Side-chain replacements in a minibinder against a cupin domain

The starting design is a helical minibinder of 78 residues that rests its third and fourth helices on a Cupin type-2 domain-containing protein from the Terrabacteria group. All structures and binding changes here are computed, not measured.

Target sequence: MPIEVRRFGVGFRRPEGPPGTHGLTGQVIHSDGRGVVSELAFSRGGAIAPHDNPNTTWFCVIEGGGWVLVGDERRRVAAGEAVLWPAGVTHAAWTDHGEMRAIVVEFAGADDAGPPAILEGAGRRLGPGASARPVRGEGRLAERPVDPDRLDRTSGEPL

Starting design: MKGMTFEELAEMLEGMSEEELRRLAVSPEFEEVKEAVAEAFMRKFEAGTLSEEDEARLRRAAKKLDRLSALAREARRR

This is the structural model for those sequences.
Amino acid sequence: MPIEVRRFGVGFRRPEGPPGTHGLTGQVIHSDGRGVVSELAFSRGGAIAPHDNPNTTWFCVIEGGGWVLVGDERRRVAAGEAVLWPAGVTHAAWTDHGEMRAIVVEFAGADDAGPPAILEGAGRRLGPGASARPVRGEGRLAERPVDPDRLDRTSGEPL
Amino acid sequence: MKGMTFEELAEMLEGMSEEELRRLAVSPEFEEVKEAVAEAFMRKFEAGTLSEEDEARLRRAAKKLDRLSALAREARRR
């Protein structure tokens, strides 16, 4: 089978939101019964109105920044930050003077993360020779296999 | 509710008693309220930037909408 490639970005996005919406364009990159991957772009003064969604969603800012609301809390977010939008919790996003682009990953169904779920995911930095463990409650880093030929046999750490 | 301002909608939600919220949560009007809040919010952006007062109203309205959603889920668990 050939490699499946889908283009996105400039020229592929279309206006999004209810009639009268401005400053928001988007594109579905992939959709199936498990979820949706899309891109949203906010010009200055762009917004997603307050709403809820039965599907748990990650709003992953890849360029620029703006504001998010999740439940009754608001926060500034910027490129390199991802925001959990829990199923059934009101959320919104907007820009005022800047622009923002995000990859949105929507999972079918609710997941167990609830308010006040962390608005900013933290990556775990791995040092030389260290193994990672999942962040408790977020569980997203896989443990790396440890190379037994490079182990420090004088430590008491099990593998 | 169509044509209500964001300020009017936020005040309406804030003024509702727990009993009124319980009744709204299981009625078809709940969807109309959500749509009206979203529409009024977007009109604020068409008119200009979101003020500090409007951000505070948004936060209070979202709290009430989430309370309504919780009440609706509770009623469905029968």

From helix 3, the binder's F41, M42 and F45 cover a largely nonpolar patch around target A47, A49, P50 and W94. Helix 4 sets L58 against target P50, L69 and W94, and makes polar contacts with target D52, D72, R74 and T90. Every replacement below is in the binder.

1. The first mutant combines M42→Q and R73→A. M42 lies against target T21, A47 and A49, while R73 just grazes target G88. The pair is predicted to diminish binding sharply relative to the start. No reliable bound arrangement emerges, possibly because a polar amide suits the alanine patch less well than methionine.

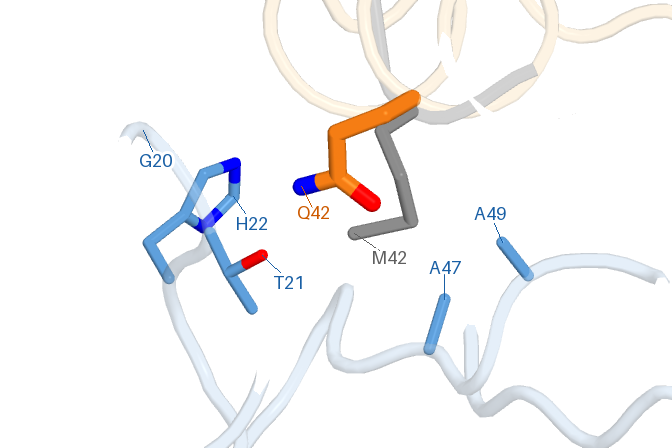
M42→Q near target T21, H22, A47 and A49, with the old side chain gray, the new one orange and target residues blue. Dashes in these pictures mark polar contacts in a single prediction; a bond that most other predictions lack is treated as absent in the text.

2. F6→L in helix 1 and K64→A in helix 4 replace residues with no lasting target contact. This mutant is predicted to boost binding and becomes the best design so far. Neither new residue engages the target, but binder V37 now reaches target P50, F41 reaches target W94 and M42 reaches target H22, while S69 loses its hydrogen bond to target D52. The effect may be indirect, through how the helices settle.

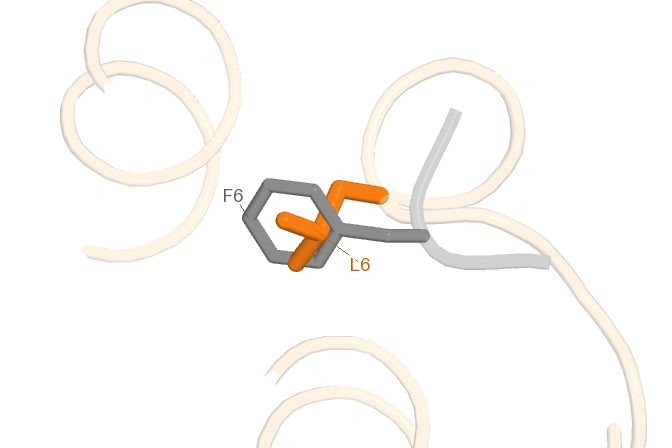
F6→L, with no target residue near enough to draw.

3. Next come R59→Q and E74→L. R59 hydrogen-bonds to the backbone of target D72; binder E74 has no regular partner on the target. Predicted binding diminishes greatly. Q59 keeps the hydrogen bond and also meets target R74, while F45 gains target G46 and M42 loses target H22. These small shifts don't explain the drop.

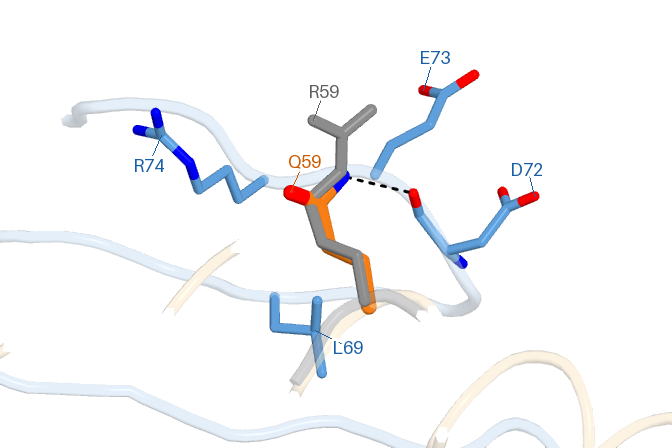
R59→Q beside target L69, D72, E73 and R74.

4. F45→L changes the ring lying on target G45, A47 and W94, and R59→K changes a partner of target D72. Together they are predicted to diminish binding severely, and the binder cannot be placed with confidence. Leucine may cover this surface less well than a flat ring, though the lysine could share the blame.

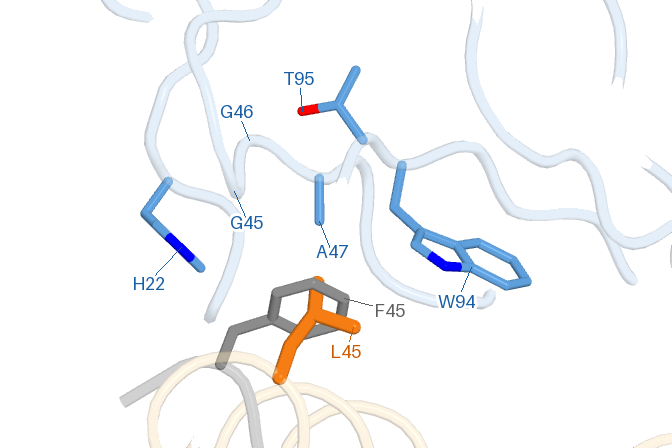
F45→L among target G45, G46, A47 and W94.

5. K63→E reverses a charge resting against target D72, and R73→Y alters the residue skimming target G88. The result is a steep predicted loss of binding, with no dependable complex. Repulsion between the new glutamate and target D72 is a plausible cause.

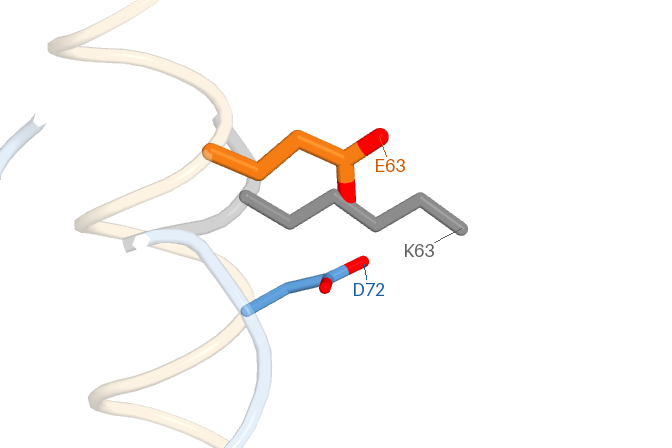
K63→E next to target D72.

6. In A38→H with R76→N, the alanine lightly brushes target A49 and P50, and the arginine has no persistent contact. Binding is predicted to diminish strongly. The binder's position becomes uncertain, perhaps because histidine is too bulky so near the target.

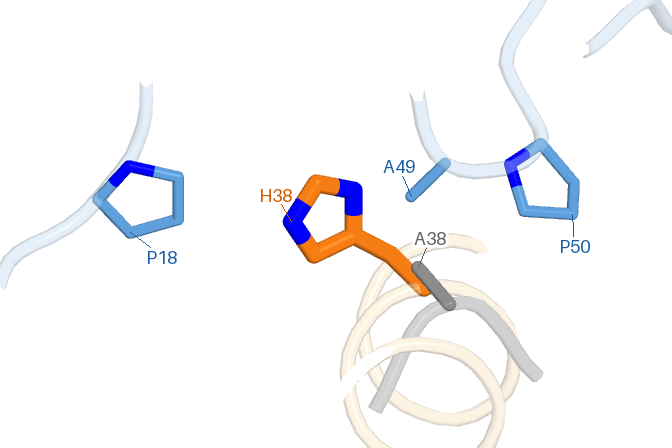
A38→H near target P18, A49 and P50.

7. K63→R and R73→E revisit the positions beside target D72 and G88. They are predicted to boost binding, and both are carried forward. R63 forms a salt bridge with target D72, whereas binder E73 makes no stable contact. Arginine's broad charged group pairs well with a carboxylate, making it the likelier contributor, although it is not tested alone.

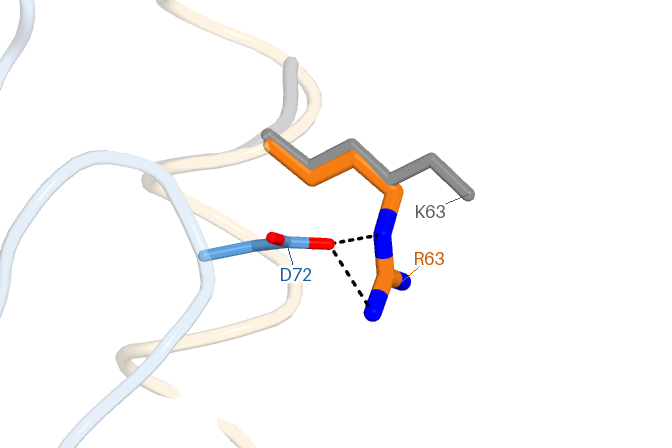
K63→R next to target D72.

8. A38→F enlarges the residue at the edge of target A49 and P50, while F45→M removes the ring from target G45, A47 and W94. Modelled binding falls far below that of the best design so far. With no convincing placement to inspect, crowding at 38 and lost aromatic packing at 45 both remain possible reasons.

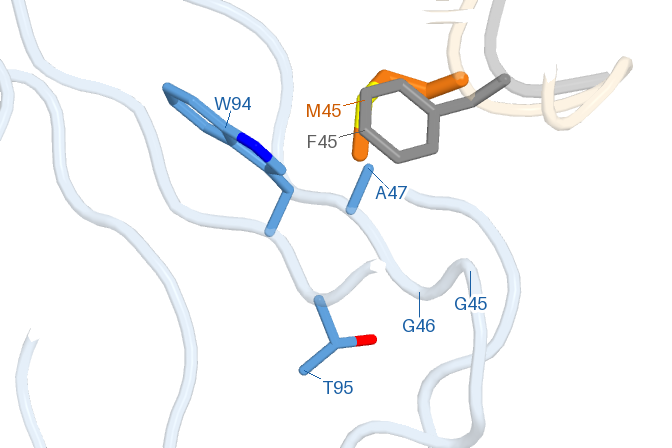
F45→M among target G45, G46, A47 and W94.

9. A38→R, again beside target A49 and P50, comes with E46→D, at a position without consistent target contact. This combination is predicted to diminish binding greatly and yields no trustworthy complex. A long, charged side chain probably fits poorly against that nonpolar surface.

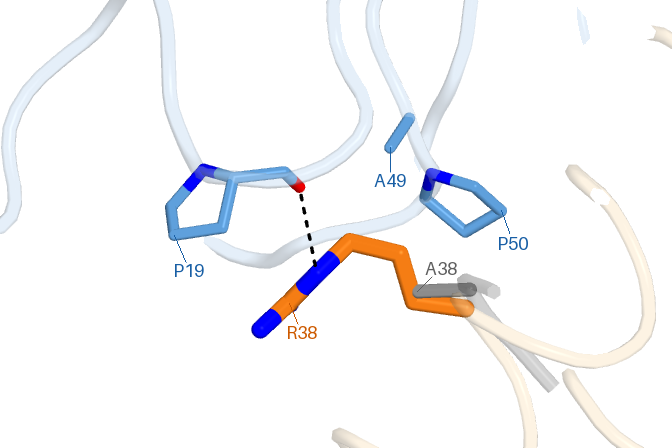
A38→R near target P19, A49 and P50.

10. M42→K and L58→F affect both interface helices. M42 touches target T21, H22, A47, I48 and A49, and L58 touches target P50, L69 and W94. A large predicted loss follows, without a well-defined bound position. Burying a lysine's charge could be costly, as could fitting a ring into leucine's space.

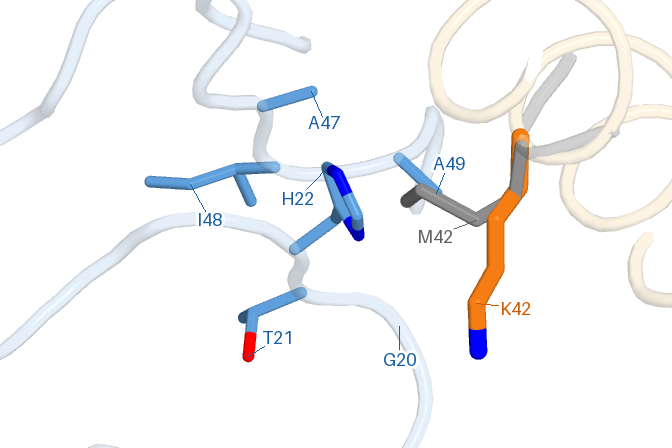
M42→K among target T21, H22, A47, I48 and A49.

11. F41→M and F45→L replace the rings that together cover target G45, A47, A49, P50 and W94. The mutant is predicted to diminish binding sharply, and its docking is unresolved. Both new residues are hydrophobic, which suggests that shape or aromatic character matters too.

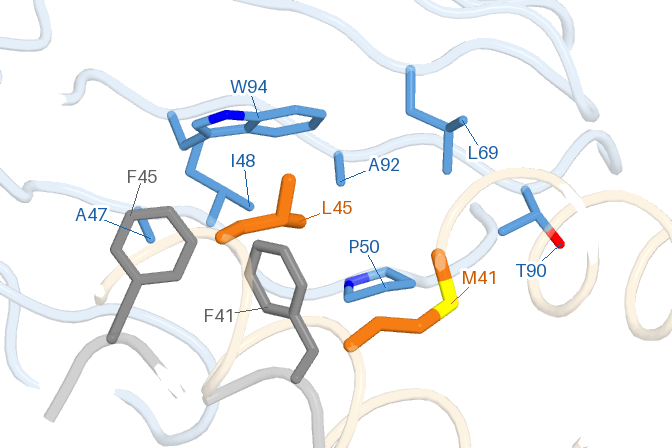
F41→M and F45→L near target A47, I48, P50 and W94.

12. L58→H changes the leucine on target P50, L69 and W94. It is paired with R59→T, where the arginine bonds to target D72's backbone but sits near the like-charged target R74. Computed binding is much diminished, with no reliable placement. Any relief of repulsion seems outweighed, perhaps by putting polar histidine on a hydrophobic patch.

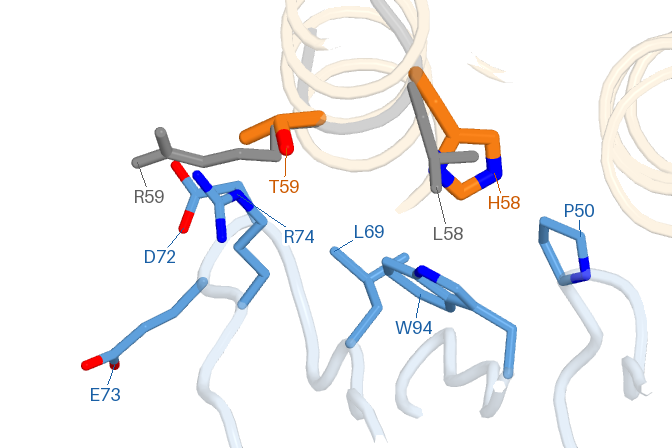
L58→H and R59→T near target P50, L69, D72, R74 and W94.

13. A62→T and D66→T both involve target T90: A62 rests on it, while D66 hydrogen-bonds to its backbone and side chain and touches target V89. These are predicted to diminish binding. T62 adds packing on target P50 and L69 and a hydrogen bond to target G71's backbone, and binder L65 meets target T90. However, T66 retains only target V89, and L58 leaves target P50. The added contacts apparently cannot make up for those lost.

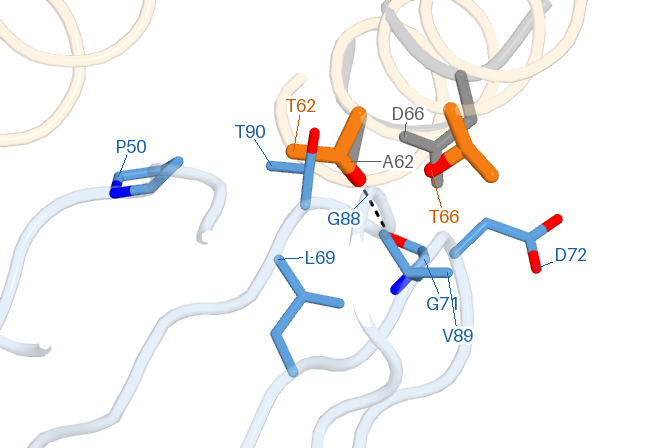
A62→T and D66→T near target P50, L69, G71, V89 and T90.

14. L58→P replaces the leucine against target P50, L69 and W94, and R63→H replaces the salt-bridge partner of target D72. Predicted binding drops steeply, and no clear complex forms. Proline probably disturbs helix 4, and a mostly neutral histidine would pair less well with aspartate.

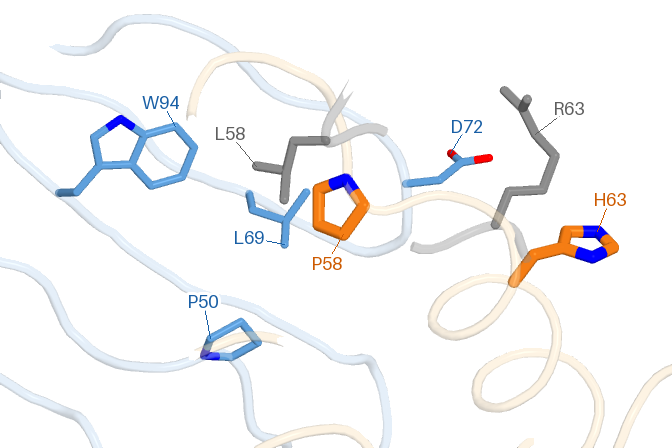
L58→P and R63→H near target P50, L69, D72 and W94.

15. E55→Y and D66→M remove acidic side chains. E55 forms a salt bridge with target R74 and touches target W94; D66 hydrogen-bonds to target T90. The pair is predicted to diminish binding greatly. Y55 keeps the packing without the bridge, and M66 touches only target V89. Binder E52 now bridges to target R74, A38 takes over from V37 on target P50, and F41 loses target A47 and A49. As in mutant 13, losing the bonds to target T90 is a likely cost.

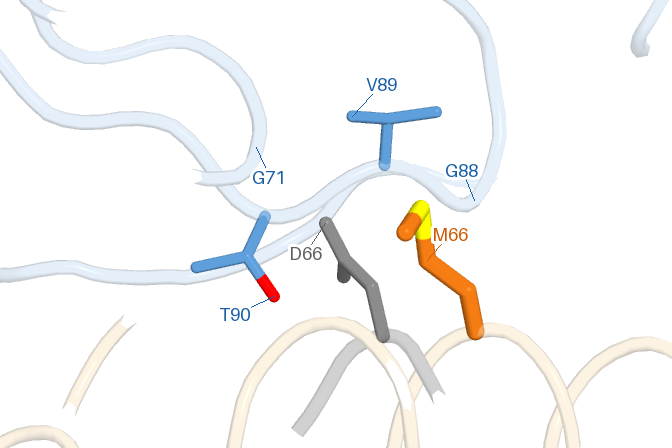
D66→M beside target G71, G88, V89 and T90.

16. R57→Y and E73→R change residues with no sustained target contact, the latter restoring the starting arginine. They are predicted to boost binding, and both are kept. Y57 stays off the target and R73 only skims target G88. Elsewhere, F45 gains target G46 and E46 gains target H22, while V37 leaves target P50, and L50 and E55 leave target W94. A subtle reseating may be responsible, but the contacts give no clear explanation.

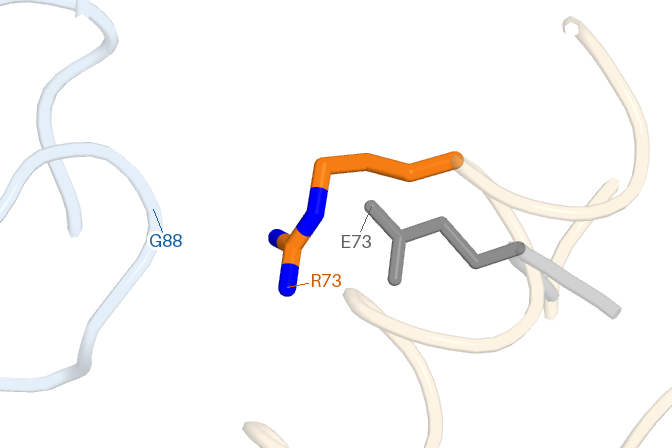
E73→R near target G88.

17. A38→M lengthens the residue bordering target A49 and P50, and F45→N replaces the ring spanning target H22, G45, G46, A47 and W94. Binding is predicted to diminish heavily. M38 settles on target A49, while N45 hydrogen-bonds to target G45's backbone and otherwise keeps only target W94. L50 and E55 regain target W94, and M42 loses target H22. The new bond probably cannot replace the ring's broad coverage.

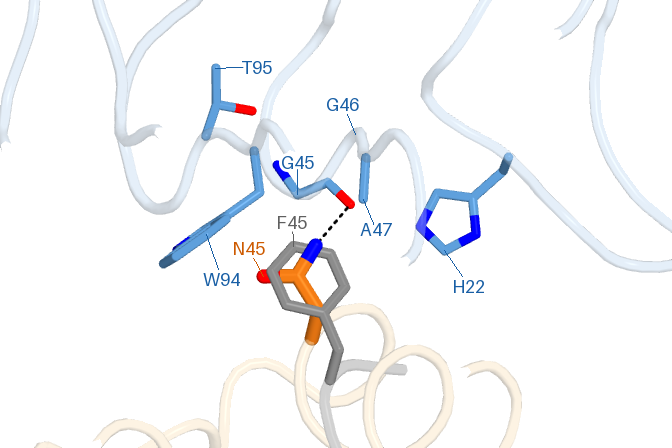
F45→N among target H22, G45, G46, A47 and W94.

The best design overall is mutant 16, which differs from the start by F6→L, R57→Y, K63→R and K64→A. It is predicted to bind far better than the start, through a confidently modelled interface that also includes a salt bridge from binder K34 to target D52.

Final design: MKGMTLEELAEMLEGMSEEELRRLAVSPEFEEVKEAVAEAFMRKFEAGTLSEEDEAYLRRAARALDRLSALAREARRR

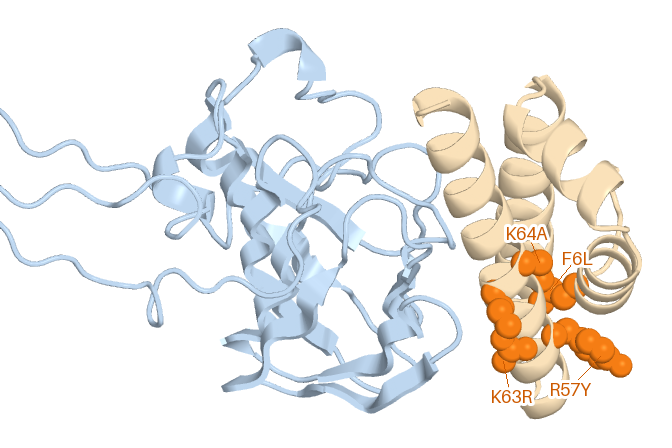
The final complex, with the target pale blue, the binder pale orange and side chains that differ from the start as orange spheres.

Because the replacements come in pairs, preferences at single positions are inferences. The predictions favor a hydrophobic center: aromatic rings at binder positions 41 and 45 over target A47 and W94, methionine at 42 against target T21 and A49, and leucine at 58 on target P50 and L69. Around it they favor matched polar groups: aspartate at 66 for target T90, arginines at 59 and 63 for target D72, and glutamate at 55 for target R74. They disfavor bulky residues in place of binder A38, polar or charged side chains in the hydrophobic center, nonaromatic substitutes for F45, proline within helix 4 and a negative charge facing target D72.